Researcher: The target is the DUF7793 domain-containing protein from a Flavobacteriales bacterium.

Target sequence: MLPLGKARPFELWREQDRLHLHLASGTRVGVREMKELLRLIEALDPGRMCPVLYWQDELVQVDVRARDLLRRACRGQGRAVGFVVRDVADRVQGNFFQRFHRPRFPFRVCHDQEDALRWFRERRQAIQLGMPR

Starting minibinder sequence: EEEEEEEEKKNALKELIKELEELLEQIEQEVEKHGIKKDIDKKLKKYKKKIEKFKARLDEDDGEDYADLFEELEKLLFGIKELLKKLKKLAQ

In silico complex, binder last:
Amino acid sequence: MLPLGKARPFELWREQDRLHLHLASGTRVGVREMKELLRLIEALDPGRMCPVLYWQDELVQVDVRARDLLRRACRGQGRAVGFVVRDVADRVQGNFFQRFHRPRFPFRVCHDQEDALRWFRERRQAIQLGMPR
Amino acid sequence: EEEEEEEEKKNALKELIKELEELLEQIEQEVEKHGIKKDIDKKLKKYKKKIEKFKARLDEDDGEDYADLFEELEKLLFGIKELLKKLKKLAQ
């Protein structure tokens, strides 16, 4: 395995009102990688104002221990994550994370990007009005 | 509280198994529709058999088995994803 000199297995960037996270085909995210992702997200958005628009290519694996770390990292005040799924297998994976690991941050399996963006807008409005999340 | 969380994990595993069965049914329909190779059909039969074994194991109800069963189901899902990738290539 030659990890040196390779591009990162993910792309992470911030636009004005959201973060984008994309995991490339064949990426495996363990505890070490998840800690690094969480650190980078915090660096890009220390005010915790942005939800994350997340999608993945084929054969991406996120270890159980990494999912557990993510579940605990945002104790009810975490940023929203919209998982945009492009096939049924990713939908099953997202549903399993939601039901089995039960994230402590707002998490939603979304049909497409517009579905996720609509949800982000609804959350933002509720926060601005001081409504319960 | 931990016992309630374990019961919820069992329910989540039941729902995952159901979703995997639905996924395999969709793959079967695509295989039949396109008349695709017998070796893929053989793999589908193997996955169905594994799912039936998982259902039986889940009924036996052991908390330690939930974590092991979860990992095995993830391997099965990953194998199904590899099969879907192969099917997409063959359909082109």

Modeller: All structures and effects on binding here are computational predictions, not measurements.

Researcher: Would E22N strengthen the binder's grip on the target?

Modeller: No, predicted binding stays roughly where it was. Position 22, in the binder's first helix, makes no lasting target contact as either glutamate or asparagine, so its charge probably matters little. The starting design remains the current lead.

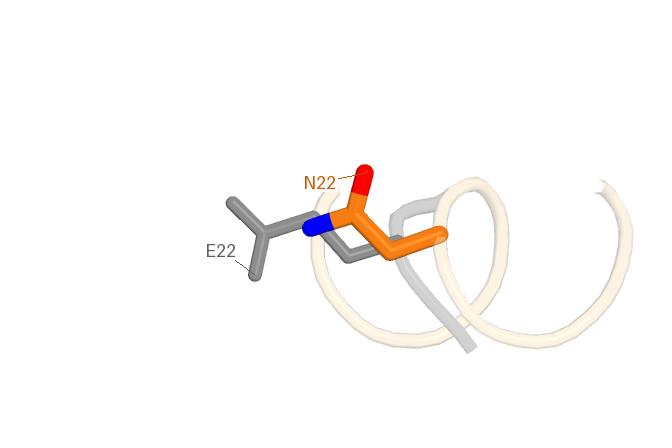
Close-up of E22N, with no target residue near enough to draw; in all close-ups the old side chain is gray, the new one orange and target residues blue. Throughout, dashed lines are the polar contacts of just the one model drawn; the text follows the consensus of the predictions, so the two can differ.

Researcher: Does the L16W variant represent an improvement in binding?

Modeller: No, it is a predicted regression. The binder's L16, in helix 1, rests against target F96. With tryptophan there, the binder cannot be placed reliably, so the new contacts are unknown. The double ring may be too bulky for the space.

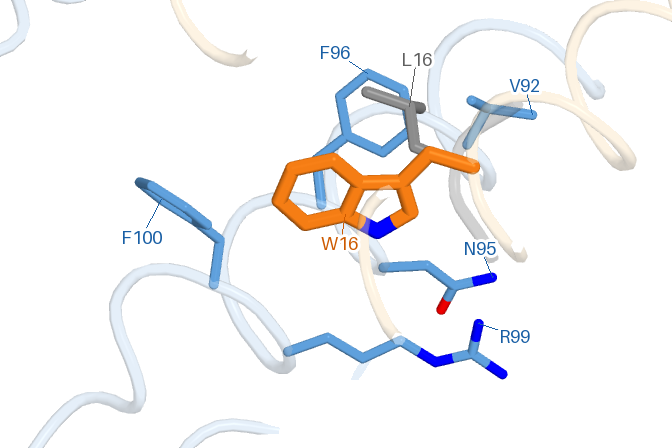
L16W with target V92, N95, F96, R99 and F100.

Researcher: Does A12V strengthen or weaken the complex?

Modeller: It is predicted to do neither. The binder's A12 touches target R99, and valine also reaches F100. Elsewhere, binder K88 gains a salt bridge to target D87 while binder K85 loses its bridge to target E58, so the changes may cancel. Alanine stays.

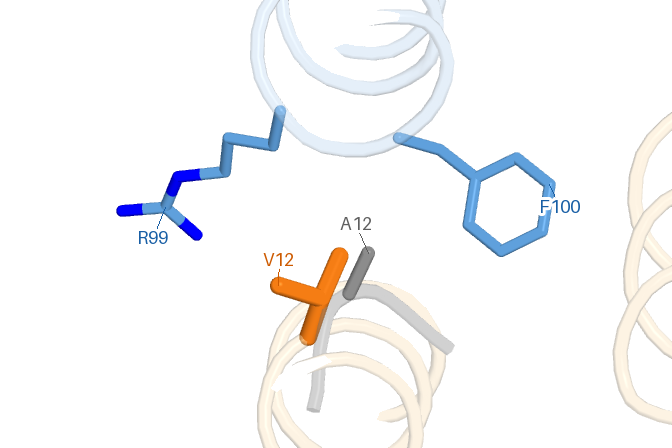
A12V with target R99 and F100.

Researcher: Does K81R help or hurt?

Modeller: It hurts predicted binding. K81, in binder helix 3, lies against target A89, forms a salt bridge with D90 and hydrogen-bonds to Q93. Arginine keeps the charge but leaves the binding position uncertain. Its broad, flat tip may fit this arrangement less well than lysine's compact amine.

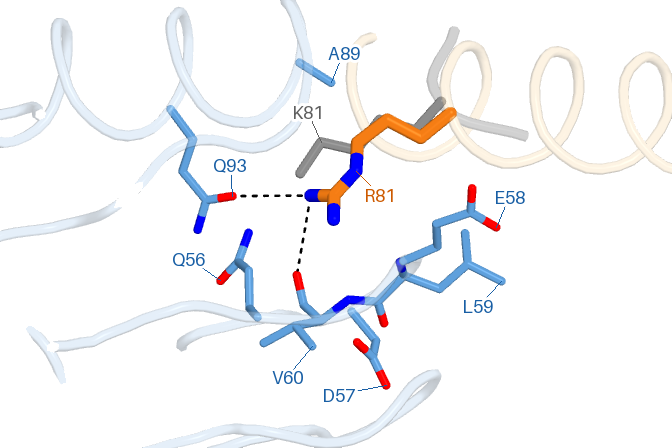
K81R with target residues including Q56, E58, L59, A89 and Q93.

Researcher: Does the E8R variant lose or gain affinity relative to the current lead?

Modeller: It gains predicted affinity. The binder's E8 forms a salt bridge with target R102. Arginine instead lies against R102 and hydrogen-bonds to the backbone of target R99. Arginines can stack despite their like charges, and this fit, with the backbone bond, plausibly outweighs the lost bridge. Binder K88 also pairs with target D87. This variant becomes the current lead.

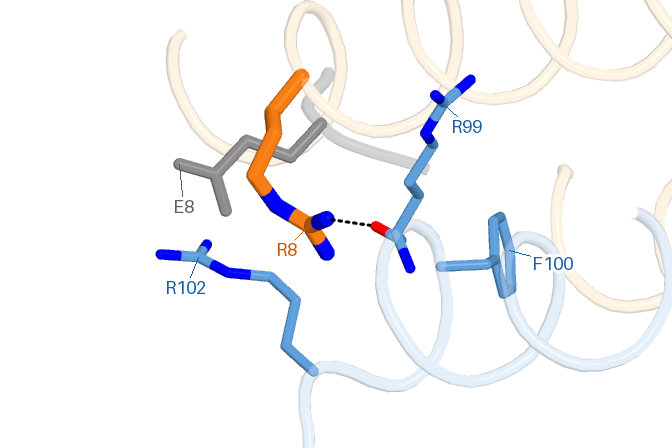
E8R with target R99, F100 and R102.

Researcher: Is E5D an improvement over the current lead?

Modeller: No, it is predicted to be on par. In this lead, the binder's E5 only grazes target R102, and the shorter aspartate has no lasting contact. There seems little to lose here, and glutamate stays.

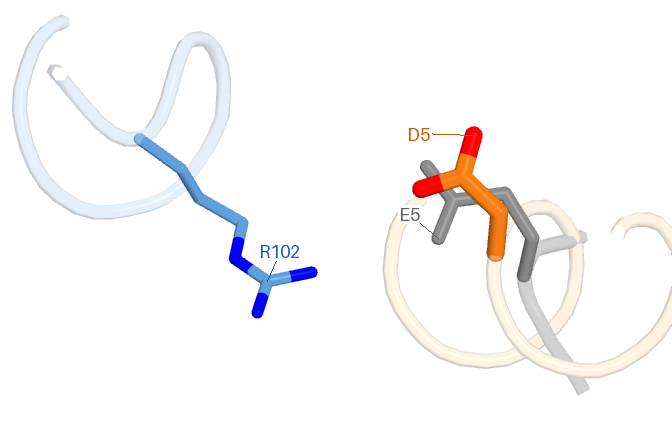
E5D with target R102.

Researcher: Would L77R tighten the binder's hold?

Modeller: No, it greatly weakens the modelled grip. L77, in binder helix 3, nestles against V92, Q93 and F96 on a target helix. Arginine yields no dependable placement, probably because it pushes a long, charged side chain into a largely hydrophobic patch.

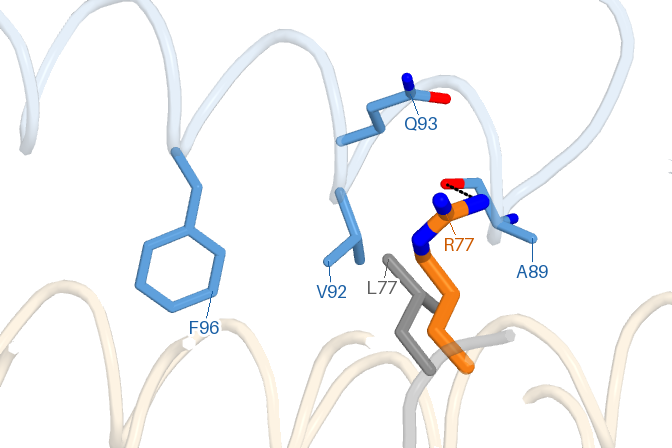
L77R with target A89, V92, Q93 and F96.

Researcher: Does the L16F variant bind better?

Modeller: Yes, it is a large predicted improvement. The binder's leucine touches target N95 and F96, while phenylalanine sits against V92 and F96. Binder E15 and E19 also settle against F96, although E19 gives up its bonds to target N95 and R99. A single aromatic ring seems to fill this hydrophobic site better than leucine, without tryptophan's bulk. L16F joins E8R in the current lead.

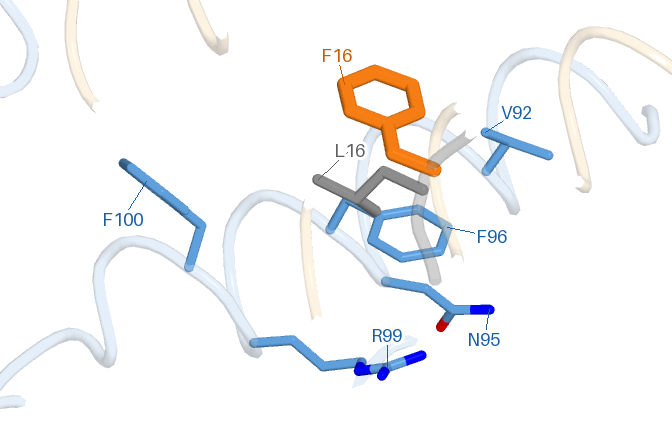
L16F with target V92, N95, F96, R99 and F100.

Researcher: Do A12E, Y66L and F70L together strengthen or weaken the complex?

Modeller: They weaken it in the prediction. Binder E12 leans on target F100, which alanine only brushes, but L66 loses tyrosine's contact with that ring. Binder L70 keeps target F96 and F100 while losing H101, and the binder's E5 and R8 slip away from target R102. The loss cannot be assigned to any one mutation.

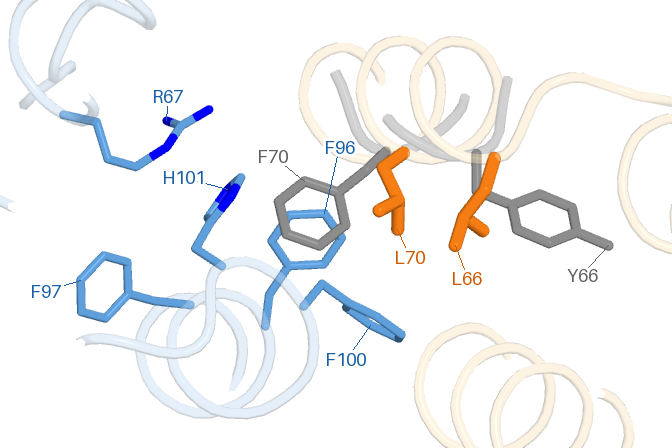
F70L and Y66L with target R67, F96, F97, F100 and H101.

Researcher: Does V31A help or hurt?

Modeller: Neither, by the prediction. Position 31 in binder helix 1 has no stable target contact with either side chain, which probably explains the tolerance. Valine stays.

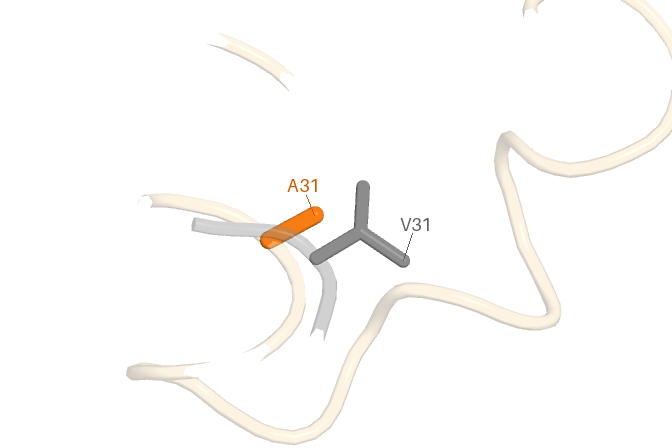
V31A, with no target residue near enough to draw.

Researcher: Does the E5G variant lose or gain affinity?

Modeller: It loses predicted affinity. In the lead containing F16, the binder's E5 forms a salt bridge with target R102, a firmer contact than when aspartate was tolerated. Glycine cannot make that bridge and may also loosen the helix. New contacts elsewhere apparently fail to compensate.

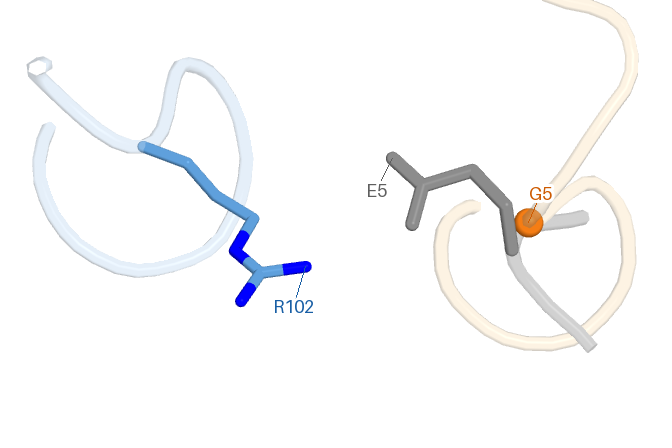
E5G with target R102.

Researcher: Is the variant with A12E, L23G and L77I an improvement over the current lead?

Modeller: No, it is predicted to be a big step backward, and the binder shifts position. Its E12 gains a salt bridge to target R99, but G23 keeps little of leucine's contact with target V88. Binder I77 trades target A89 for F96, and binder K9 leaves target F100. Lost hydrophobic packing and glycine's flexibility may contribute, but the mutations' effects cannot be separated.

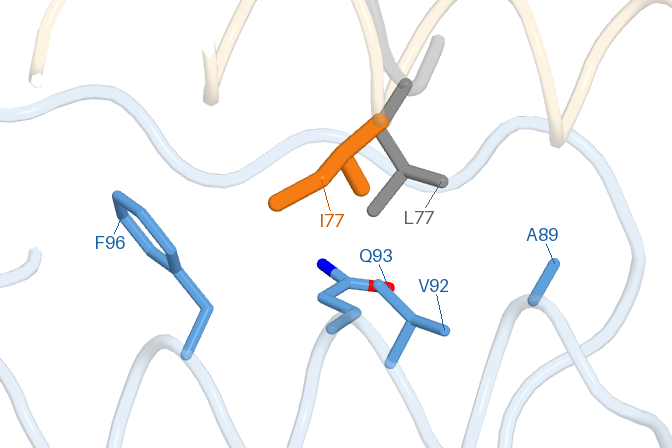
L77I with target A89, V92, Q93 and F96.

Researcher: Would E5T strengthen the grip?

Modeller: No, the expected grip is much weaker. Like glycine, threonine loses the binder's salt bridge to target R102, which suggests this lead benefits from a long, acidic side chain here. The contacts do not explain why threonine fares worse than glycine.

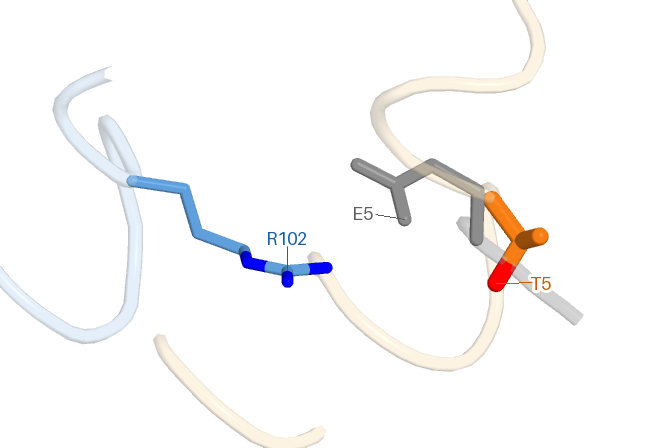
E5T with target R102.

Researcher: Does combining E5D, F78R and K85Y improve binding?

Modeller: No, it is a large predicted regression. Binder D5 loses the bridge to target R102. Binder R78 hydrogen-bonds to target Q61 but gives up phenylalanine's hydrophobic contact with L59. Binder Y85 still touches target E58 but lacks lysine's salt bridge. Any of these losses could contribute.

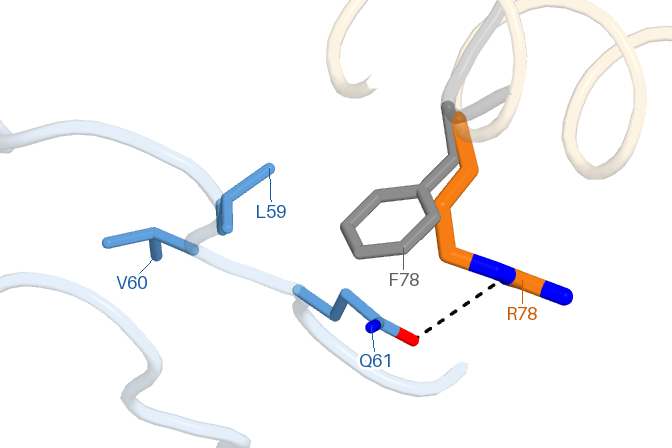
F78R with target L59, V60 and Q61.

Researcher: Do N11Q, A67H and E82M strengthen or weaken the complex?

Modeller: They greatly weaken the modelled complex. Binder Q11 loses asparagine's faint touch on target R99. Binder H67 skims target F100, as alanine does, and now H101 too. Binder M82 rests on target L59, just as glutamate does. These small changes in contact do not account for the drop.

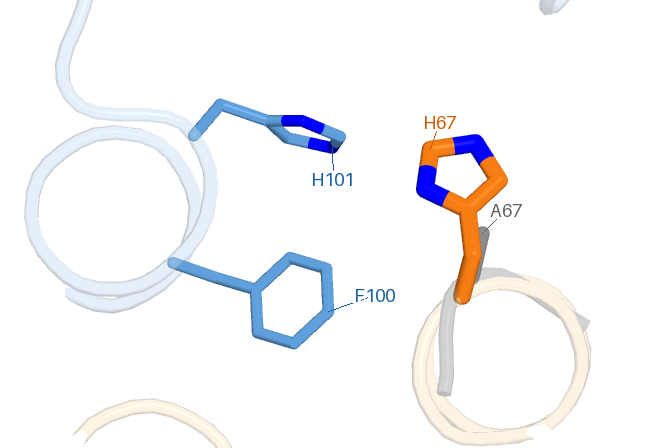
A67H with target F100 and H101.

Researcher: Does K85Q help or hurt?

Modeller: It hurts, according to the prediction. K85, in binder helix 3, forms a salt bridge with E58 in a target loop. Glutamine lies against target E58 and L59 but is neutral, suggesting that positive charge matters here more than added packing.

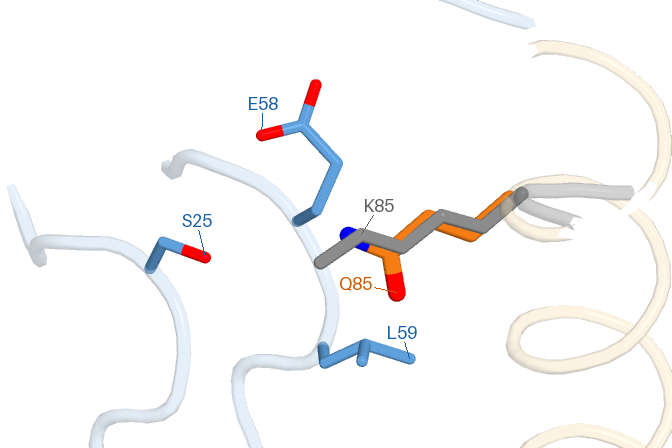
K85Q with target S25, E58 and L59.

Researcher: Does the variant with K9P, K85E and K88A lose or gain affinity?

Modeller: It loses a great deal of predicted affinity and has no reliable bound position. In the lead, binder K9 rests on target F100, while binder K85 and K88 both pair with target E58. Proline could disrupt helix 1, glutamate could repel E58, and alanine cannot form a salt bridge. Their separate shares are unknown.

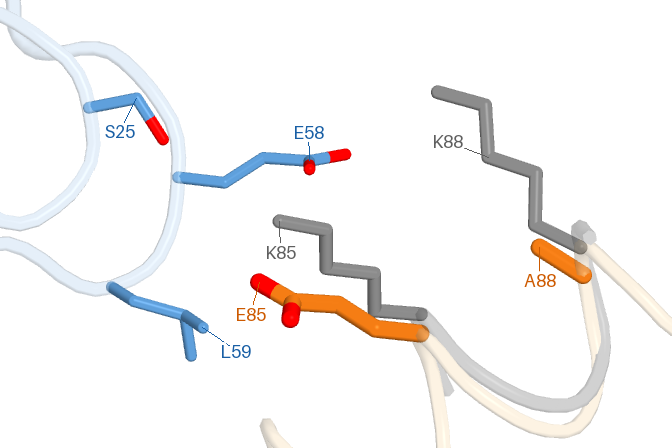
K85E and K88A, laid onto the earlier design's pose, with target S25, E58 and L59.

Researcher: Is K9Y an improvement over the current lead?

Modeller: No, it is a large predicted step backward. The binder's lysine lies against target F100, presumably using its flexible carbon chain. With tyrosine, the complex cannot be modelled with confidence. A stiff, bulky ring may not fit, even beside an aromatic partner.

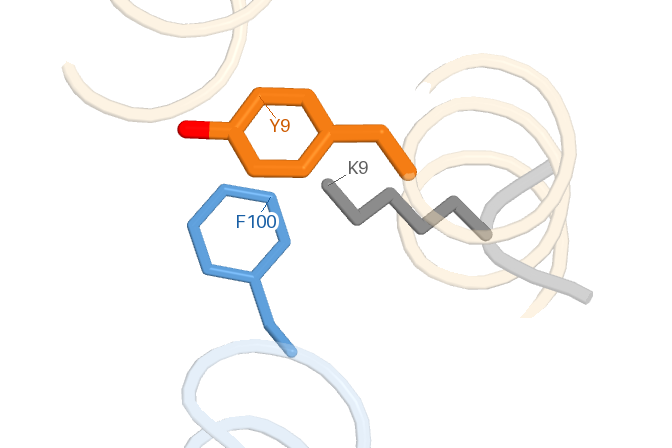
K9Y with target F100.

Researcher: Would Q26N, F70G and E71P together strengthen the binder's grip?

Modeller: Yes, they strengthen predicted binding. Binder position 26 has no lasting target contact either way. The binder's F70 sits against target F96, F100 and H101, whereas glycine only grazes the two phenylalanines, and binder P71 loses glutamate's contact with target V64.

Those losses do not explain a gain, but binder L13 now reaches target F96, and binder E19 regains its hydrogen bond to target N95 and salt bridge to R99. Glycine and proline usually disfavor helices, so they may reshape helix 3 and let the binder reseat. No single mutation can be credited, and all three enter the current lead.

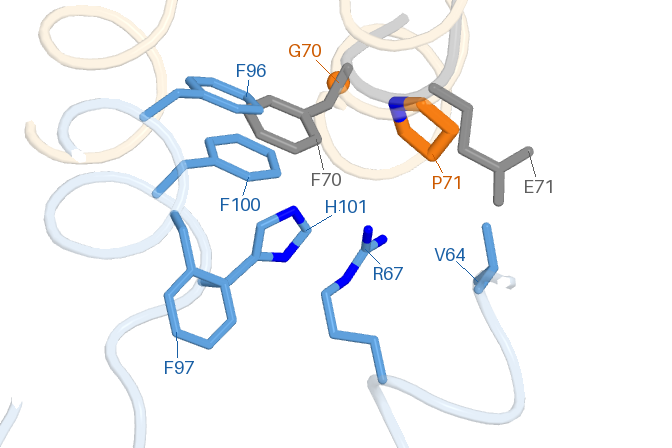
F70G and E71P with target V64, R67, F96, F97, F100 and H101.

Researcher: Which design is best overall, and what does this target want from a binder?

Modeller: The best carries E8R, L16F, Q26N, F70G and E71P. It has a confidently modelled interface and is predicted to bind far better than the start.

Its sequence is: EEEEEEERKKNALKEFIKELEELLENIEQEVEKHGIKKDIDKKLKKYKKKIEKFKARLDEDDGEDYADLGPELEKLLFGIKELLKKLKKLAQ

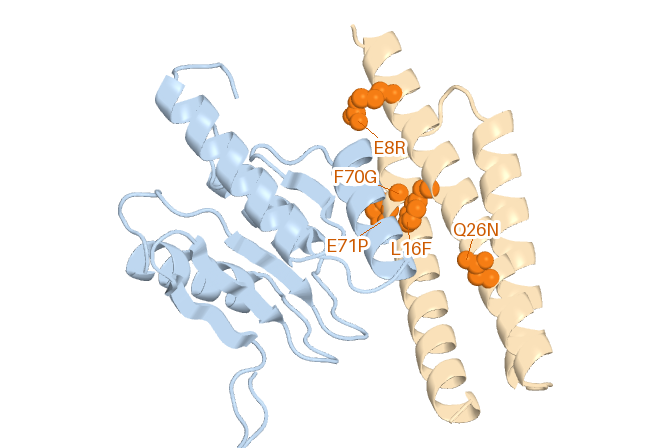
The whole final complex, with the target pale blue, the binder pale orange and side chains that differ from the start as orange spheres.

Modeller: The predictions favor hydrophobic packing from binder helices 1 and 3 along the target helix spanning V88 to H101. Phenylalanine at binder position 16 covers target V92 and F96, supported by leucines at 13, 23 and 77. Binder F78 covers target L59, while a large ring at binder position 70 appears dispensable, at least alongside N26 and P71.

Around this core, they favor specific charged side chains. At one end, binder E5 and R8 engage target R102, and binder K9 lies on target F100. At the other, binder K81 pairs with target D90, and binder K85 and K88 with target E58. Between them, binder E19 meets target R99 and binder E74 meets target R67, though neither is tested by mutation.

In the binder, the predictions argue against tryptophan at 16, tyrosine at 9, arginine at 77 or 81, and removing the charge at 5 or 85.